Binder swaps against an SH3 domain-containing protein from Actinomycetes

Target sequence: MKRTAIGTATLLLLSSAVVVGTGGSASAAESCGYTTTTVDPLITHKGAGTPAYNNGLTSFRGRVFQLRTEPTFDYSQGNIASGYRSGDKVWVDISVTQGKSWTQCGPYYRDRTYFAYHKYKWMRVCVNVDGYTQCATNGNRTGPDGSKWWYDD

Starting minibinder: NQRANLERILAKMQEILRKIIRENRGNPEIRRRAKELLKAVQEAAEALARARPGDDLGPQERTVAALIRQFSALTRAVKQ

This is the structural model for those sequences.
């Protein structure tokens, strides 16, 4: 059902760097964040309850990356927690089709994404390092292609 | 959609601030701060309602960011 992987109805974005993963038309962009860069006075170290904010940590090419969760407003952010270097890219994917399709929120050319509203959708963090892409390898949901996602249940 | 995200944040702050006002009747300073912040949050929500969807919401986002900082300070004070 790869076609449905696409149908996320998110409107536009401020994340004008939308979508390689298909599918979220620009009209479905509500979930790609609010733009203030790092308004995380409400991000707490205890929002996730897992070893690393929901998805756990993923190591790739000298970087460690994670999904950070803000529990008061139900927003999450992709983050290269260590090893970031200029030129690295990070983004989050959101799926309302359980991993069959997703909207790419990013990429961002910095160590973190903007926040995206995480309720009722699956979310994962991805990076591109030196031209190689890796998404989170852990999560509490598994899509049809074996991809790992986080869902706030 | 940035507008929807900002609306959701503002609505949640209002909900929690009303709860703070209700639950802290023995602390007039906390109630005063919460009421002042609630008014500011309500004003921000009204201003956001007048903005066009999909356009630059920078001013509204900066306002909400400032409100989130005040909200965090207040919720810390309520806990202590």
């Amino acid at each position: 059902m790869k076609r449905t992987a696409i149908g996320t109805a998110t409107l536009l974005l401020l994340s004008s760097a939308v979508v390689v993963g298909t599918g979220g038309s620009a009209s479905a962009a509500e979930s790609c964040g609010y733009t203030t860069t790092t308004v995380d006075p409400l991000i707490t170290h205890k929002g996730a309850g897992t070893p690393a904010y929901n998805n756990g940590l993923t190591s790739f090419r000298g970087r460690v990356f994670q999904l950070r969760t803000e529990p008061t407003f139900d927003y999450s952010q992709g983050n290269i927690a260590s090893g970031y270097r200029s030129g690295d890219k990070v983004w989050v994917d959101i799926s309302v089709t359980q991993g069959k399709s997703w909207t790419q929120c990013g990429p961002y050319y910095r160590d973190r994404t903007y926040f995206a509203y995480h309720k009722y959708k699956w979310m994962r963090v991805c990076v591109n390092v030196d031209g190689y892409t890796q998404c989170a390898t852990n999560g509490n949901r598994t899509g049809p292609d074996g991809s790992k996602w986080w869902y706030d249940d | 959609n940035q507008r929807a995200n900002l609306e959701r944040i503002l609505a949640k702050m209002q909900e929690i601030l009303r709860k703070i006002i209700r639950e802290n009747r023995g602390n007039p300073e906390i109630r005063r701060r919460a009421k002042e912040l609630l008014k500011a949050v309500q004003e921000a929500a009204e201003a956001l309602a007048r903005a066009r969807p999909g356009d630059d919401l920078g001013p509204q986002e900066r306002t909400v960011a400032a409100l989130i900082r005040q909200f965090s300070a207040l919720t810390r004070a309520v806990k202590q």

None of these binders has been made or tested; all structures and binding effects are predictions.

1. What does R8F+S72E do to the starting binder? Result: The predicted effect is strongly negative. Binder R8 hydrogen-bonds to target Y75 and rests against target Y117, while binder S72 only grazes target P41. Phenylalanine cannot make that bond, which may matter, but the mutant has no reliable pose to inspect. The starting binder remains the current lead.

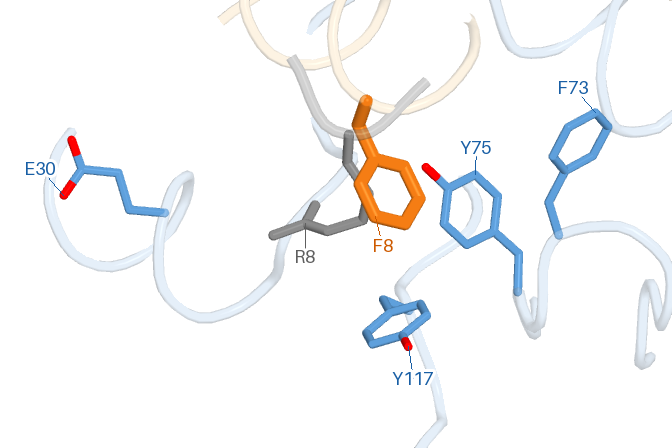
R8F near target E30, F73, Y75 and Y117, with the old side chain gray, the new one orange and target residues blue. These views use one predicted model apiece and draw its polar contacts as dashes; the description keeps to bonds found in a majority of the models.

2. How does N5D+K12P fare? Result: Its predicted effect is negative. Binder N5 hydrogen-bonds to the target's G33 backbone and Y75, and binder K12 touches target F73. The mutant's placement is uncertain, though proline plausibly disrupts helix 1, which holds both swaps.

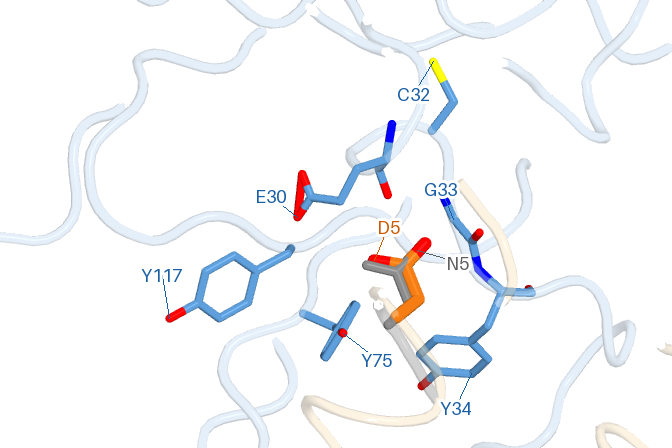
N5D overlaid on the earlier pose, near target G33, Y34 and Y75.

3. What follows from N5D+Q60N? Result: The predicted effect is positive, and this mutant becomes the current lead. In a shifted pose, binder D5 keeps the hydrogen bond to target Y75 but leaves target G33 and Y34. Binder position 60, in helix 3, has no stable contact before or after. These contacts do not explain the gain, but it suggests that proline was the problem in mutant 2.

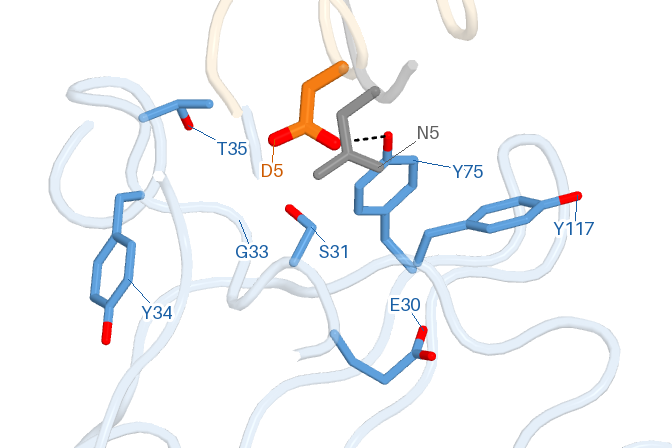
N5D with target S31, G33, Y34 and Y75.

4. How does K12A+I68V compare with the current lead? Result: Here the predicted effect is negative. Binder A12 still reaches target F73, while position 68 in helix 3 trades target H45 for P41, L42 and F73. Both side chains shrink and may bury less surface, though the contacts give no clear cause.

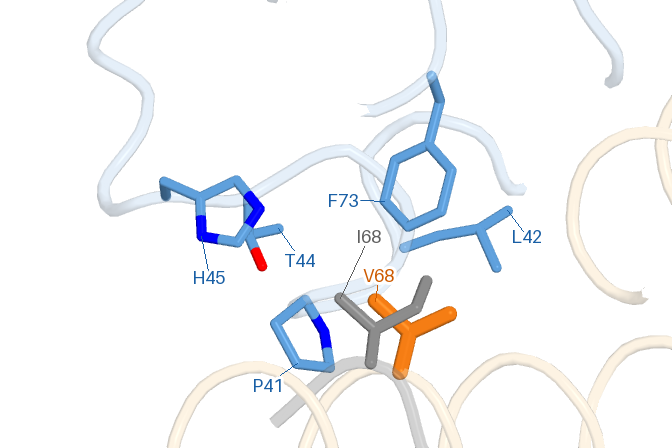
I68V with target P41, L42, H45 and F73.

5. What happens with I9H+E61Q? Result: A strongly positive predicted effect makes this the current lead. Binder I9 in helix 1 touches only target F73; after a shift in pose, H9 meets target Y34, F73 and Y75 and hydrogen-bonds to Y34. A polar ring seems well suited to this aromatic patch. Binder position 61 exchanges a hydrogen bond to target T36 for contact with target Y34, and binder F71 moves from target T72 to V39. Neither swap can be credited alone.

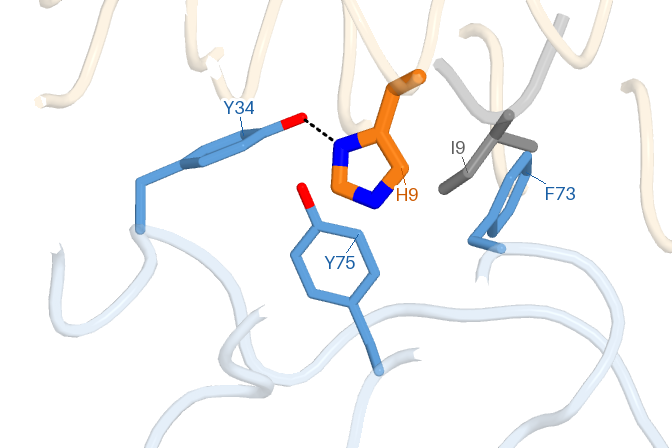
I9H with target Y34, F73 and Y75.

6. What does R8Y+S72F do? Result: It has a strongly negative predicted effect. Binder R8 lies against target Y75 and Y117, and binder S72 against target V39. The mutant docks differently: Y8 meets target Y34, F73 and Y117 and bonds to the F73 backbone, while F72 meets target E70, T72 and F73. The bulky rings may not fit the earlier arrangement.

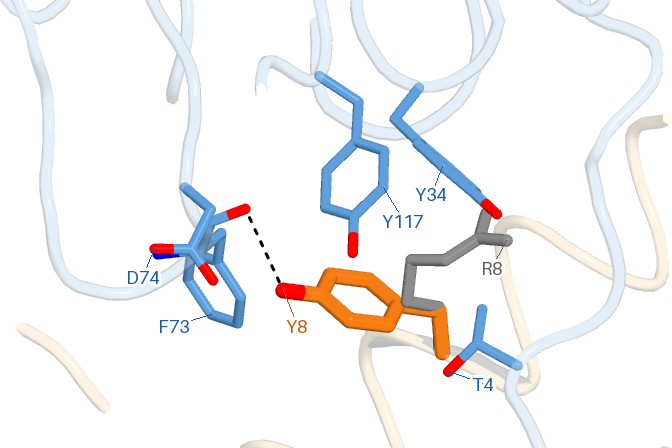
R8Y near target Y34, F73 and Y117, with the old binder overlaid on the new pose.

7. What about D5H+H9A? Result: The predicted effect is large and negative. Binder H5 keeps D5's hydrogen bond to target Y75 but loses the one to target S31. Binder A9 retains only target F73. As the pose shifts, binder L6 and Q61 leave target Y34, and binder R8 leaves target Y75, suggesting that the swapped pair helps seat other residues.

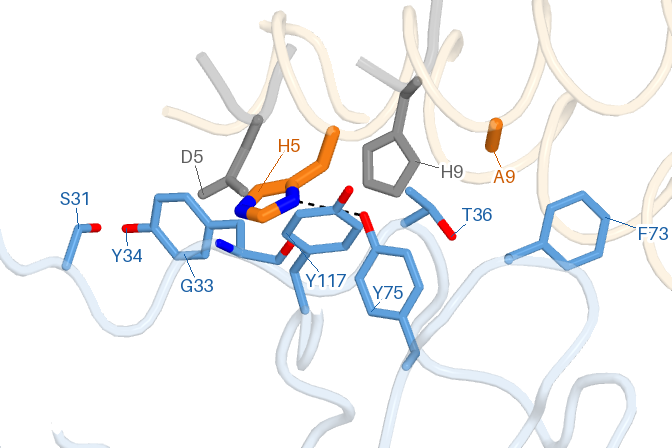
D5H+H9A with target S31, Y34, F73 and Y75.

8. How does D5Y+R69K turn out? Result: Strongly negative, by prediction. No dependable pose emerges. Binder R69 in helix 3 only brushes target T37, so the likelier cause is a large ring replacing binder D5, which bonds to target S31 and Y75.

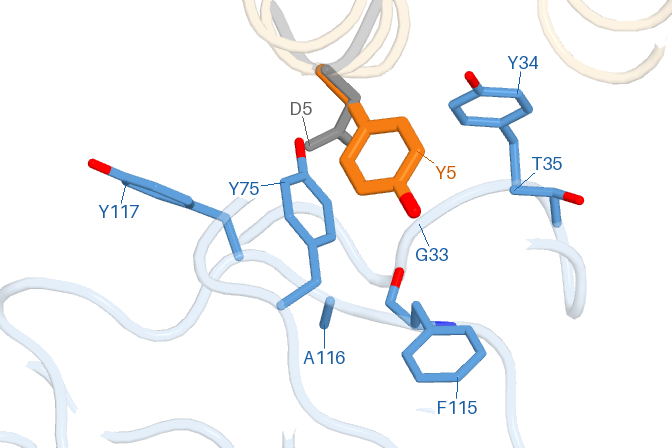
D5Y overlaid on the earlier pose, near target Y34, Y75 and Y117.

9. What comes of K12E+I68M? Result: This pair has a strongly negative predicted effect. In the current lead, K12 lies along target F73 and I68 against target T38; the mutant cannot be placed reliably. Charge reversal or the loss of a branched side chain could be responsible.

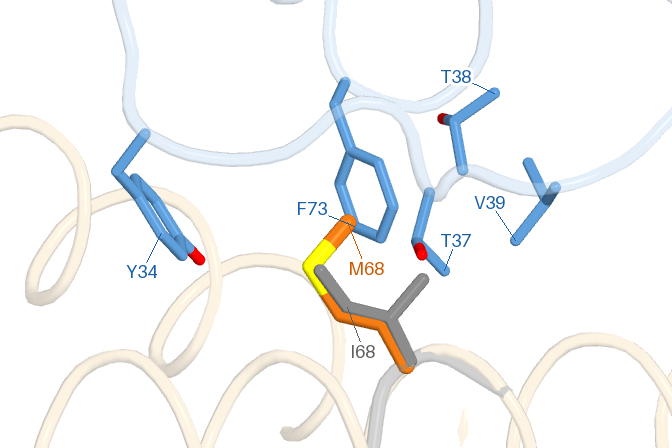
I68M overlaid on the earlier pose, near target T37, T38 and V39.

10. How does I68Y+F71I fare? Result: The predicted effect is sharply negative. Binder I68 contacts target T38, and binder F71 spans target V39 and F73. Enlarging one and removing the other's ring may spoil the fit of helix 3, but the mutant's contacts are unresolved.

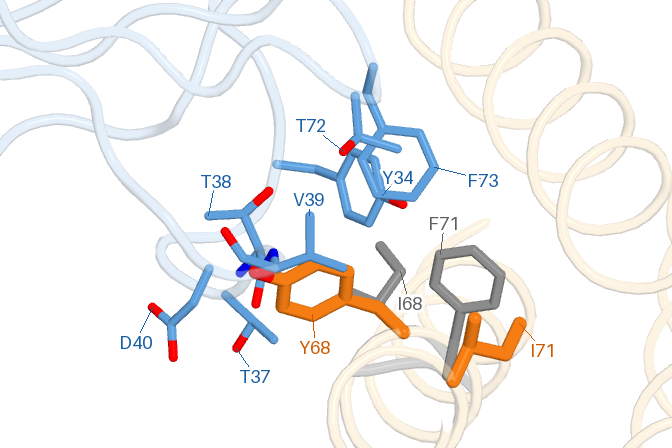
I68Y+F71I overlaid on the earlier pose, near target T38, V39 and F73.

11. What follows from L6V+K12R? Result: A large negative effect is predicted. Binder L6 in helix 1 reaches target Y34, whereas the shorter valine holds no lasting contact. Binder R12 keeps target F73 and adds a hydrogen bond to the target T72 backbone. The pose shifts, moving binder F71 from target V39 to T72. The extra bond apparently does not compensate.

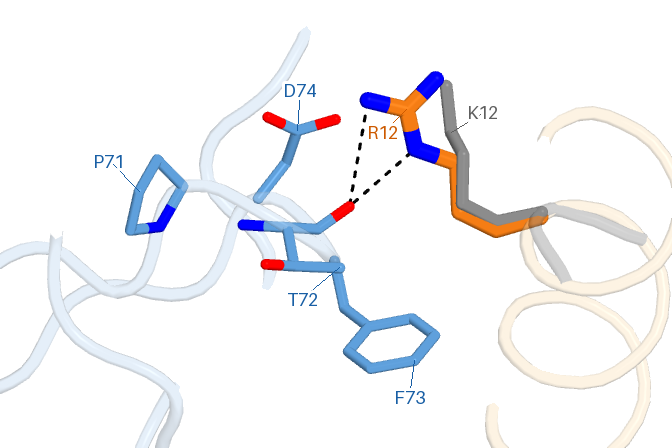
K12R near target T72 and F73, with the old binder overlaid on the new pose.

12. What happens with D5H+Q61E? Result: Its predicted effect is strongly negative. Binder H5 again bonds to target Y75 but not S31, and binder E61 lacks Q61's contact with target Y34. In the shifted pose, even the unchanged binder H9 loses its bond and packing with Y34, so these contacts appear interdependent.

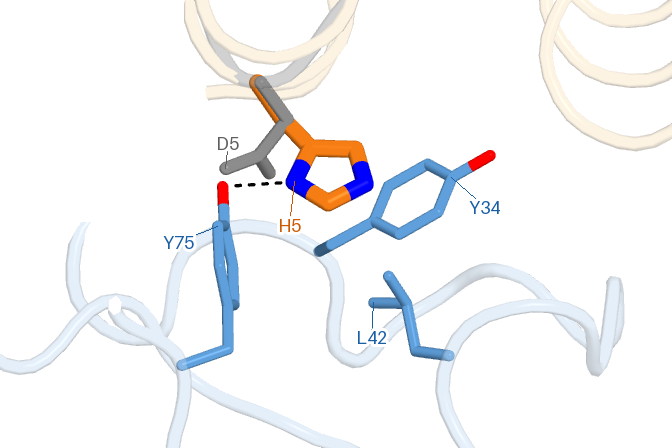
D5H near target Y34, L42 and Y75, with the old binder overlaid on the new pose.

13. What does H9A+I68Q do? Result: The effect is predicted to be strongly negative. Alanine removes the binder ring that meets target Y34, F73 and Y75, while glutamine puts a polar group where binder I68 touches target T38. Either could hurt; no trustworthy pose is available to tell.

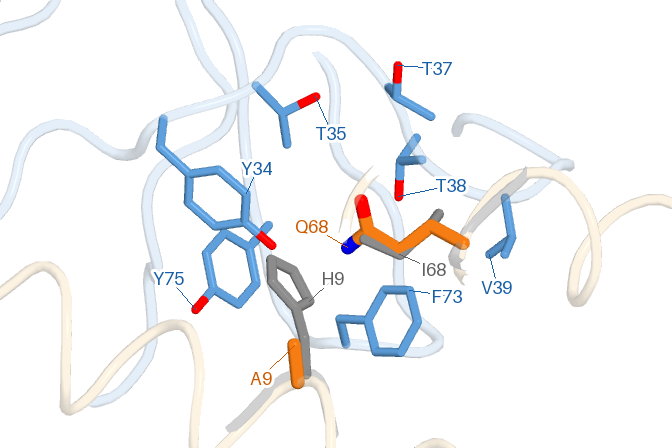
H9A+I68Q overlaid on the earlier pose, near target Y34, T38, F73 and Y75.

14. How does Q2R+F71I compare? Result: The predicted effect is heavily negative. Binder Q2 in helix 1 hydrogen-bonds to the target G33 backbone, and binder F71 meets target V39 and F73. Both mutants containing F71I lack a convincing pose, which suggests the ring matters, although neither isolates it.

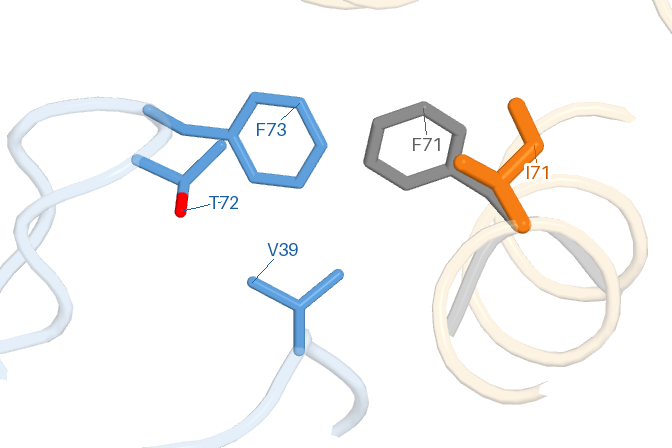
F71I overlaid on the earlier pose, near target V39, T72 and F73.

15. What about L6M+K79A? Result: The predicted effect is roughly neutral, and the current lead stays. Binder M6 preserves leucine's contact with target Y34, which binder Q2 now also touches. Binder K79 in helix 3 only skims target D40, so alanine probably forfeits little by making no contact.

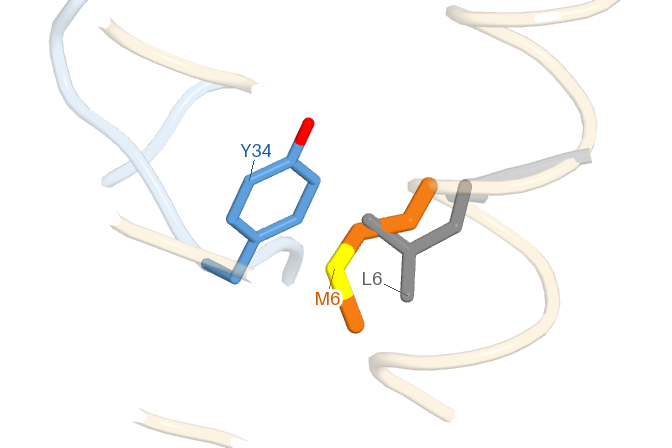
L6M with target Y34.

16. What comes of D5Q+R8I? Result: A strongly negative effect is predicted. Binder D5 bonds to target S31 and Y75, and binder R8 lies against target Y75 and Y117. The swaps remove both charges and alter side-chain reach, which may matter, but the mutant's pose is too uncertain to say.

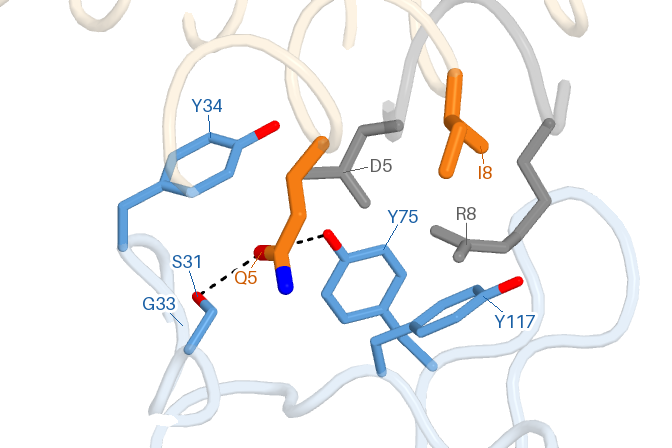
D5Q+R8I with target S31, Y34, Y75 and Y117.

The best design overall is mutant 5, carrying N5D+I9H+Q60N+E61Q. It is predicted to bind far better than the start, with a confidently modelled interface.

Final sequence: NQRADLERHLAKMQEILRKIIRENRGNPEIRRRAKELLKAVQEAAEALARARPGDDLGPNQRTVAALIRQFSALTRAVKQ

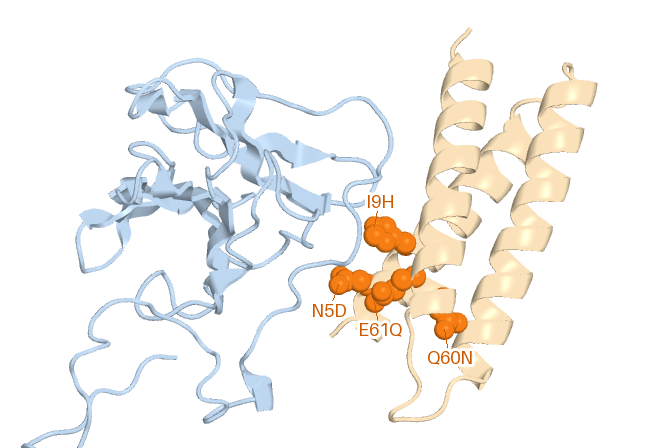
The final complex, with the target pale blue, the binder pale orange and side chains that differ from the start as orange spheres.

The predictions favor a binder whose helix 1 covers target Y34, F73 and Y75. On the binder, that means a short hydrogen-bond acceptor, D5, and a polar ring, H9, supported by leucine or methionine at position 6 and the long side chains of R8, K12 and M13. Binder Q2 adds a bond to the target G33 backbone.

In helix 3, they favor neutral Q61 and nonpolar V64 against target Y34, branched I68 against target T38, aromatic F71 across target V39 and F73, and small S72 beside target V39. Binder R76 forms a salt bridge with target D40.

Because swaps come in pairs, each preference is an inference. With that caution, the predictions argue against larger residues at binder position 5, valine at 6, alanine at 9, isoleucine at 71, proline within helix 1, and the replacements tried for R8, K12, I68 and S72.